Student: The target is a MaoC-like domain-containing protein from Pontibacillus yanchengensis.

Target sequence: MKHEGKQTHVGEIARVTRKHVARYIRASGDDNPIHYDEEAARNTGFNRPIVHGMWTLGVMTSYVWKWYGSHVQLTTVDASFKHPLFLEDSLLIKGEVVESRGSDIKMKLMAKNQDDQTLVSTQIVIKGAR

Starting minibinder: MLFEVRFPDGTVARFVLPREVDADSEEARVIVVDPKDPSRRRELEAPPDHPAAQLLAALASGGGRLILTRVPE

Co-folded model of the target and the binder:
């Protein structure tokens, strides 16, 4: 019973690289040096550059489209940011359907690093999933 | 996908989330829309003292909550 209806809703970035960050800076315009400069990060209280929170959220939502297809619409994204993701960390994403009504579903997603720290917790309402 | 955040001073920032991640690629596709000219798609630089820049830094640091509702087209 515990596996019935459960989907393999997992996503992973094995290592978050400077290349990932550089591409996101170019696309978003968010070039805060805390994301690439070790001294800037240390001046803000971090031992290494930290990854954009919105990049992590974007990866999480992109996995929703991978799981359900690019036709679905995300109507609400409620995200709590709990811990920085550092350059060179792993990003593990797990999702669970927590509510379903007709073609609409609600998912809870968790992004964690290699040390099992929760980085971002989100609930997403998805239209057109079925 | 495009989301808006309205700040207390009336300014608006728009955020684009990646729509697709190729399972065999380390690359995520991100499109940034200029809030003053939404027909132009380019890099957006936010000054460090802008409330949007401060919010983005806080989220990256693990200190915040963001509720995004889809903007009608």

Tutor: All structures here, and the effects of every mutation, are computed predictions rather than measurements.

Student: What happens with Leu17Lys, Pro18Phe, Ala23Lys and Glu27Gln in the binder?

Tutor: This mutant ranks far worse than the start, and its placement is uncertain. Leu17, on the binder's second strand, lay against the target's helical Gly58 and Thr61, with Pro18 also on Gly58. Loop residues 23 and 27 had no consistent contact. Charge and bulk may fit poorly against that helix.

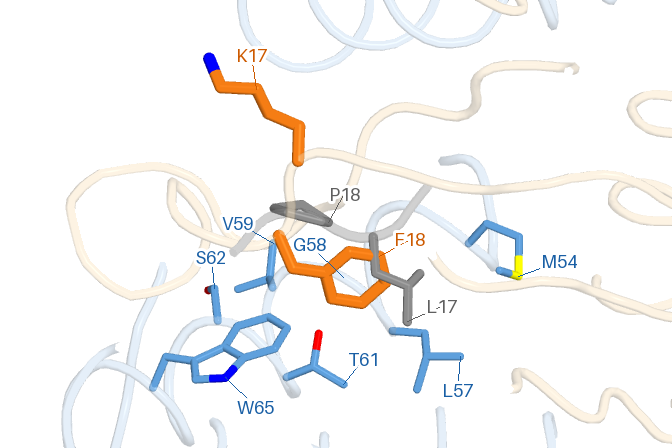
Pro18Phe and Leu17Lys on the earlier pose near target Gly58 and Thr61, with old side chains gray, new ones orange and target residues blue. Only one of the repeated predictions is pictured each time, with dashes for its possible hydrogen bonds; a bond that most other predictions lack is treated as absent in the text.

Student: How about Ala28Ser with Leu68Ile?

Tutor: The pair is expected to hurt, and no reliable pose emerges. Binder Ala28 made no regular contact, but Leu68, on the fifth strand, touched target Val77 and hydrogen-bonded to it backbone to backbone. Isoleucine branches closer to the backbone, which might spoil that fit.

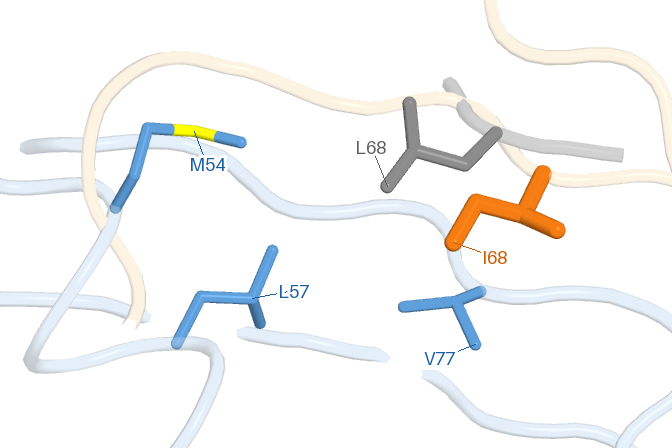
Leu68Ile with target Met54, Leu57 and Val77.

Student: And Val21Gln with Ala57Val?

Tutor: It ranks worse, with no clear docking. The binder's loop residue Val21 rested on target Ser62, while helical Ala57 only grazed target Asn32 and Ile34. Both side chains grow, so crowding is possible.

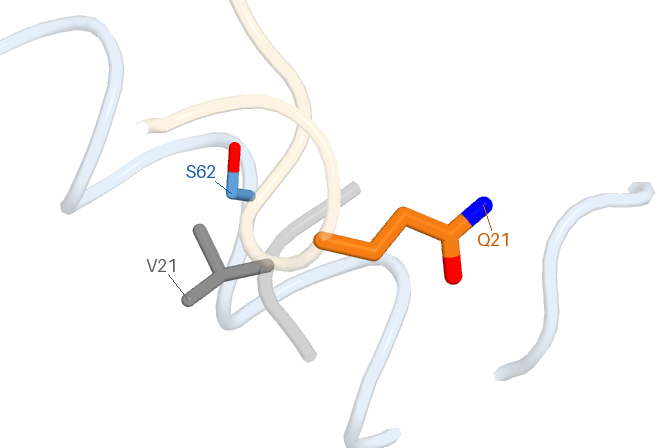
Val21Gln beside target Ser62.

Student: What about Leu17Val, Glu27Pro, Leu44Phe and Leu66Met?

Tutor: Together they are predicted to diminish binding sharply, leaving the pose unresolved. Binder Leu66, on the fifth strand, met target Met54 and paired with the backbone of Ala79. Loop residue Leu44 only brushed target Ser28 and Gly29. Valine may be too short to replace Leu17 against the target helix, though the other mutations could be responsible.

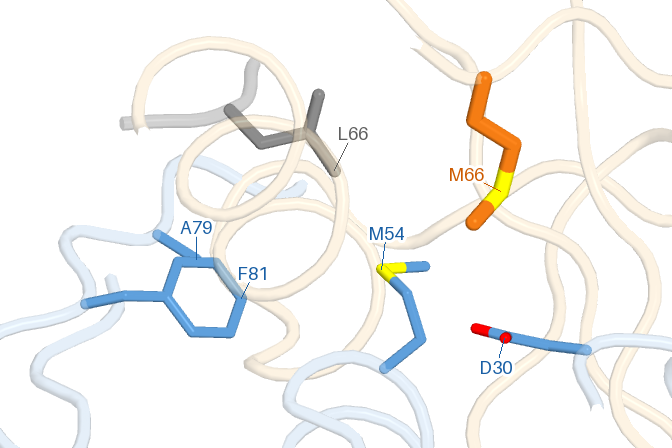
Leu66Met on the earlier pose, with target Met54, Ala79 and Phe81.

Student: Next is Val32Ile, Leu44Phe, Glu45Ala and Leu68Thr.

Tutor: That mutant ranks far worse and cannot be placed reliably. Binder Val32 and Glu45 had no lasting contact. Threonine at 68 offers target Val77 less nonpolar surface and, like isoleucine, branches early. Leu44Phe also recurs, so the cause is ambiguous.

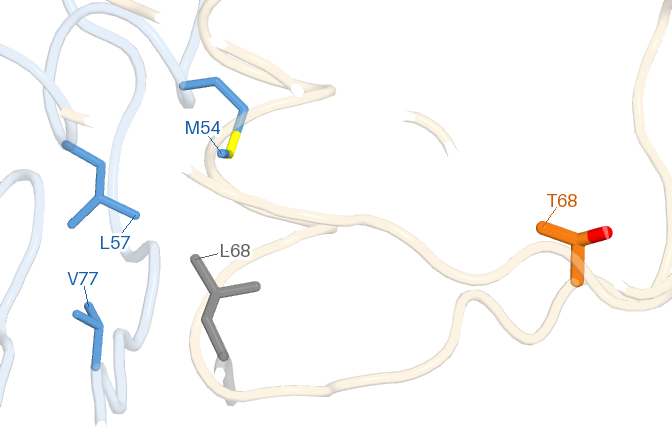
Leu68Thr on the earlier pose, near target Leu57 and Val77.

Student: What do Ala60Met and Arg70Gln do?

Tutor: They are expected to hurt, and the docking becomes uncertain. Ala60, on the binder's helix, nestled against target Ile50 and His52, where methionine may lack room. Binder Arg70 touched target Thr75 and bonded to its backbone, a bond glutamine could in principle keep.

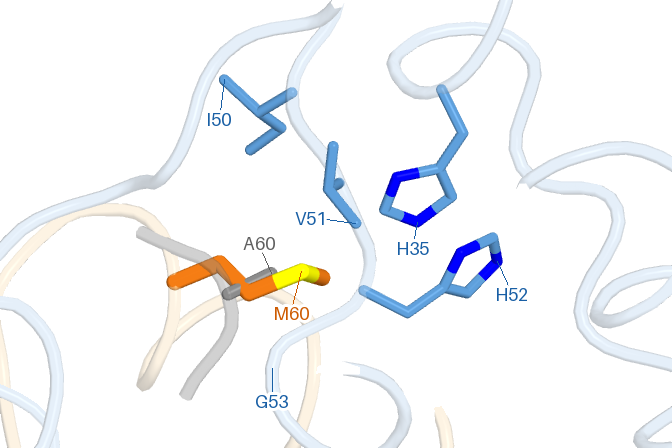
Ala60Met beside target Ile50 and His52.

Student: And Val21Glu, Glu27Ser, Leu44Phe and Gly64Glu?

Tutor: The ranking is much worse, without a dependable pose. Binder Gly64 begins the fifth strand, bonded to the backbone of target Phe81. Glycine tolerates tight spaces and unusual backbone angles, which glutamate may not manage here. Val21Glu also puts charge beside target Ser62.

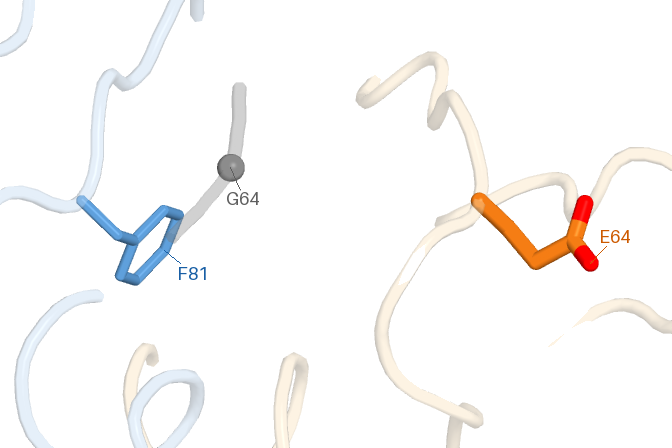
Gly64Glu on the earlier pose, beside target Phe81.

Student: How does Glu26Gln with Thr69Leu fare?

Tutor: It is predicted to diminish binding greatly, and its position is unsettled. The binder's loop residue Glu26 had no consistent contact, and fifth-strand Thr69 only skimmed target Thr75. Those contacts do not explain the drop.

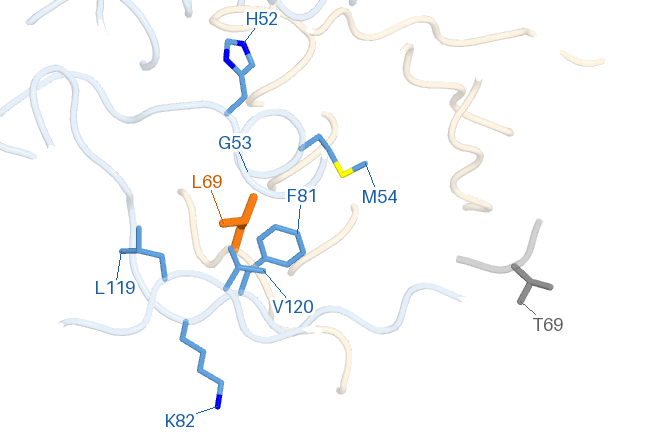
Thr69Leu on the earlier pose, with target residues including His52, Met54 and Phe81.

Student: What about Pro18Trp, Glu20Arg, Val21Ala and Arg70Pro?

Tutor: This set ranks worse, with no trustworthy placement. Proline lacks an amide hydrogen, so at binder position 70 it could disrupt pairing with target Thr75. The other mutations reshape the loop beside target Gly58 and Ser62, adding bulk at 18 and reversing the charge at 20.

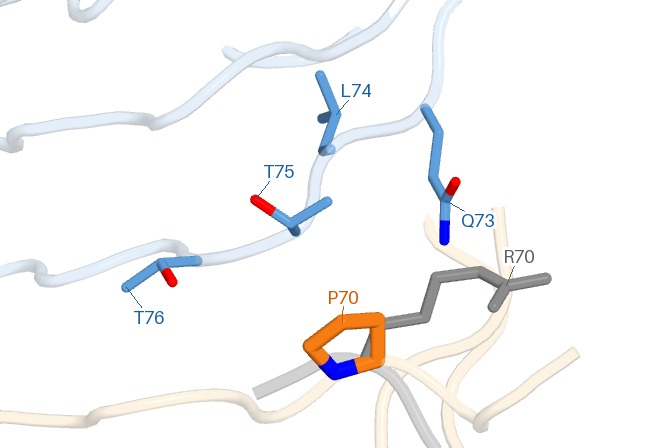
Arg70Pro with target Gln73, Leu74 and Thr75.

Student: And Glu43Asp with Leu66Ala?

Tutor: This mutant ranks better and becomes the current lead. Binder Ala66 loses leucine's contact with target Met54 but keeps the backbone bond to Ala79. Asp43, on the fourth strand, gives up faint contacts around target Ala27. Elsewhere, binder Phe3 gains target Leu74, Leu68 gains Leu57, and Arg70 hydrogen-bonds to Gln73. The binder may settle differently, but neither mutation can be credited alone.

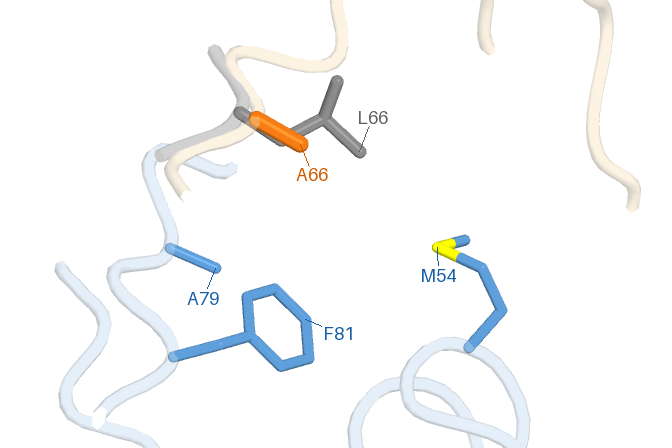
Leu66Ala with target Met54, Ala79 and Phe81.

Student: From that lead, what about Phe3Val, Glu20Trp, Arg29Met and Leu44Phe?

Tutor: They are expected to hurt badly, and the pose is no longer clear. Phe3, on the binder's first strand, covered target Leu74 and Val77, a nonpolar patch that valine may not reach. Binder Glu20 and Arg29 made only glancing contacts. Every mutant carrying Leu44Phe has ranked far worse, though it never appears alone.

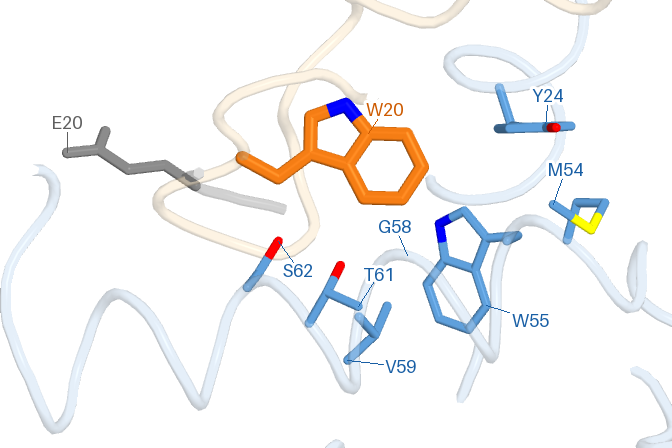
Glu20Trp near target Trp55, Val59 and Ser62.

Student: How about Leu17Arg with Arg65Lys?

Tutor: It ranks far below the current lead, with uncertain docking. Binder Leu17 sat against target Thr61, and fifth-strand Arg65 formed a salt bridge with target Asp78. Lysine keeps that positive charge, so I suspect position 17 more: lysine, valine and arginine there all accompany large drops.

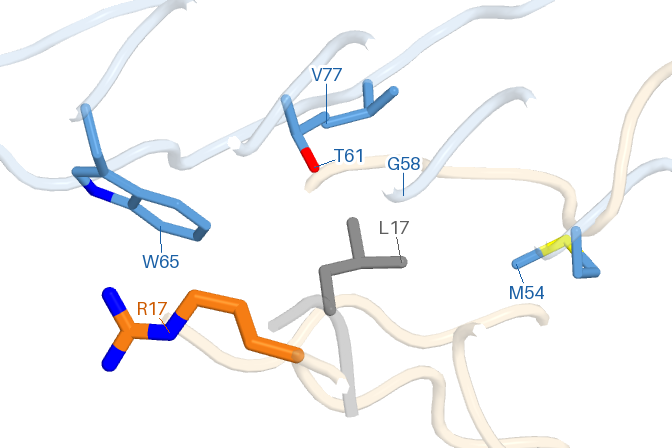
Leu17Arg on the earlier pose, near target Gly58, Thr61 and Trp65.

Student: And Ser61Arg with Gly62Gln?

Tutor: A large loss of binding is predicted, with no settled pose. Ser61, on the binder's helix, lay against target Phe46, and Gly62 lightly met the target's Phe81 to Pro84 stretch. Long side chains may crowd this turn into the fifth strand.

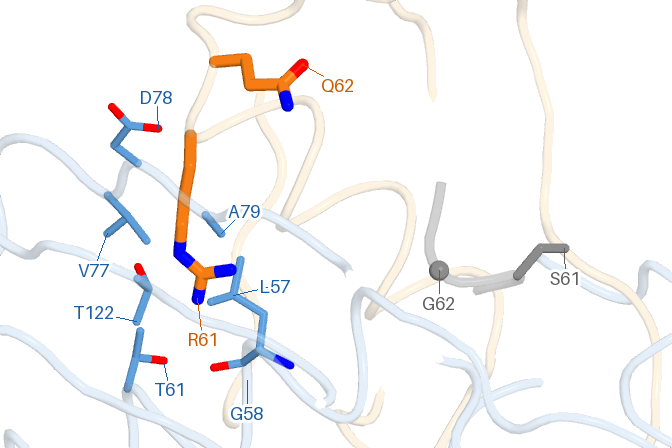
Ser61Arg and Gly62Gln on the earlier pose, with target residues including Val77, Asp78 and Ala79.

Student: What do Val21Ala, Ser61Thr, Ile67Val and Arg70Ser give?

Tutor: They are predicted to boost binding, and this becomes the current lead. Binder Ala21 keeps target Val59 but loses Trp55, which valine had reached in the previous lead. Thr61 retains target Phe46, while Val67 loosens against Asp78. Ser70 gives up target Gln73 but preserves the contact and backbone bond with Thr75, suggesting that arginine's length is dispensable. Binder Leu59 also gains target Met54. Val21Ala appeared earlier in a worse mutant, so its surroundings seem to matter.

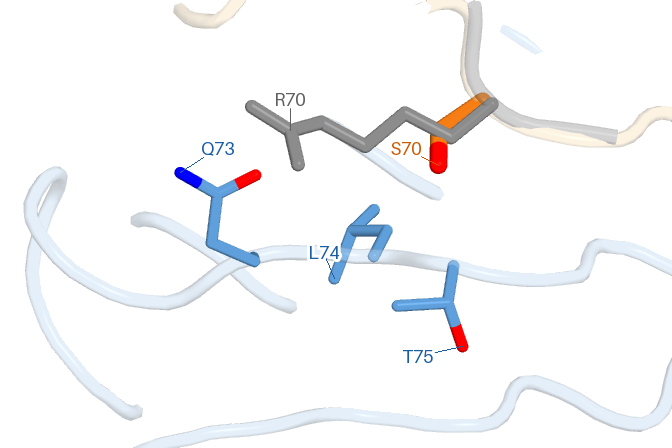
Arg70Ser with target Gln73, Leu74 and Thr75.

Student: What about Glu20Asp, Glu26Pro, Ala28Ile and Ala66Leu?

Tutor: This mutant ranks far better and takes over as the current lead. Binder Asp20 hydrogen-bonds to target Ser70, where glutamate only brushed Ser62. Pro26 lies against target Trp55, Gly58 and Val59, whereas glutamate just grazed Ala27. Ile28 keeps the contact with target Tyr24 and the backbone bond to Ser28 that alanine had acquired, and adds Met54. Restored Leu66 also reaches target Met54, so alanine there was not needed for a good ranking.

Binder Arg19 gains contacts with target Ser70 and His71, and Ala23 meets Tyr63, although binder Leu68 loses Leu57. Covering the target's nonpolar helical surface plausibly helps, but the mutations share the credit.

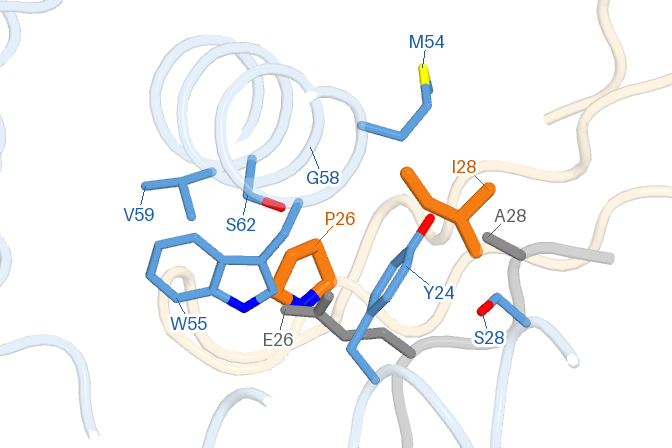
Ala28Ile and Glu26Pro with target Tyr24, Met54, Trp55 and Val59.

Student: And Arg19Glu with Ala46Phe?

Tutor: The pair is expected to hurt considerably, and the placement becomes unreliable. The binder's loop residue Arg19 lay against target Trp65 and Ser70 and hydrogen-bonded to the backbone of Ser70, His71 and Val72. Glutamate cannot donate such bonds to carbonyl oxygens. Binder Ala46 scarcely met target Gly29, making Arg19Glu the likelier cause.

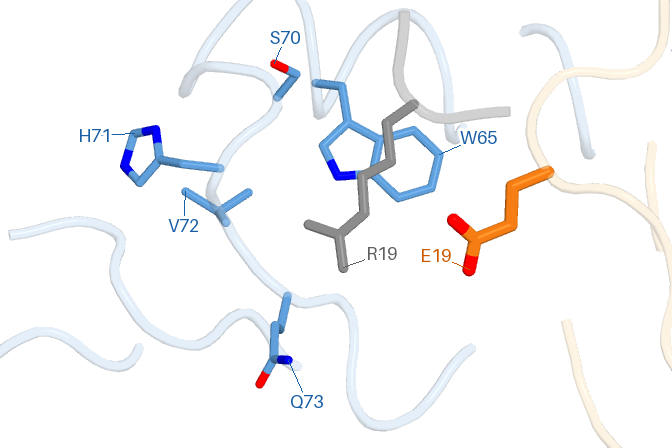
Arg19Glu on the earlier pose, with target Trp65, Ser70, His71 and Val72.

Student: How about Phe15Thr, Pro26Glu, Glu27Arg and Leu59Ile?

Tutor: It ranks far worse than the current lead. Binder Thr15 hardly reaches target Met54, which phenylalanine covered. Glu26 loses proline's contacts with target Trp55, Gly58 and Val59. Arg27 forfeits glutamate's salt bridge to target Arg23 and may repel it. Both new loop residues merely graze target Ala27, and binder Arg19 loses its bonds to target His71 and Val72.

Binder Ile59 keeps target Phe81 and adds Gly53, while Pro18, Gly62 and Leu66 gain contacts with target Gly58, His83 and Phe81, respectively. These apparently cannot compensate.

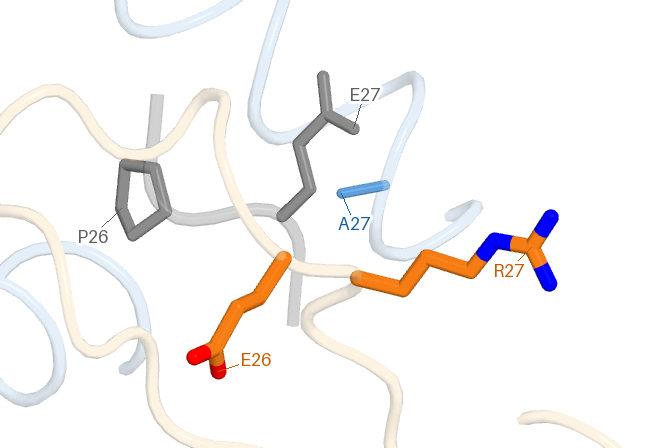
Pro26Glu and Glu27Arg near target Ala27, with the old binder laid onto the new pose.

Student: Which design ranks best overall?

Tutor: The one carrying Glu20Asp, Val21Ala, Glu26Pro, Ala28Ile, Glu43Asp, Ser61Thr, Ile67Val and Arg70Ser, with Leu66 restored. It ranks far better than the start and has a confidently predicted interface.

Final sequence: MLFEVRFPDGTVARFVLPRDADADSPEIRVIVVDPKDPSRRRDLEAPPDHPAAQLLAALATGGGRLVLTSVPE

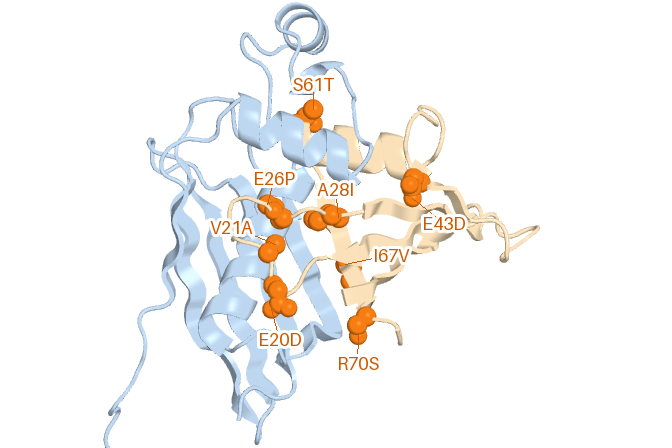
The final complex, with the target pale blue, the binder pale orange and side chains that differ from the start as orange spheres.

Student: So what does this target want from a binder?

Tutor: The predictions favor a strand that pairs along the target's edge, with binder Gly64, Leu66, Leu68 and Ser70 bonded to the backbone of target Phe81, Ala79, Val77 and Thr75. Binder Arg65 adds a salt bridge to target Asp78.

They also favor nonpolar cover: binder Phe15, Ile28, Leu56 and Leu66 around target Met54, Pro26 on Trp55 and Val59, Leu17 on Thr61 and Trp65, and Phe3 on Leu74. Compact side chains suit binder positions 60 and 61, beside target Ile50, His52 and Phe46. Among polar groups, binder Arg19 bonds to the backbone of the target's Ser70 loop, Asp20 bonds to Ser70, and Glu27 complements target Arg23.

The predictions disfavor charged or shorter residues at binder position 17, charge reversal at 19 or 27, smaller side chains at 3 or 15, long ones at 60 to 62 or 64, isoleucine or threonine at 68, proline at 70 and phenylalanine at 44. Since mutations always came in groups, each of these preferences remains an inference.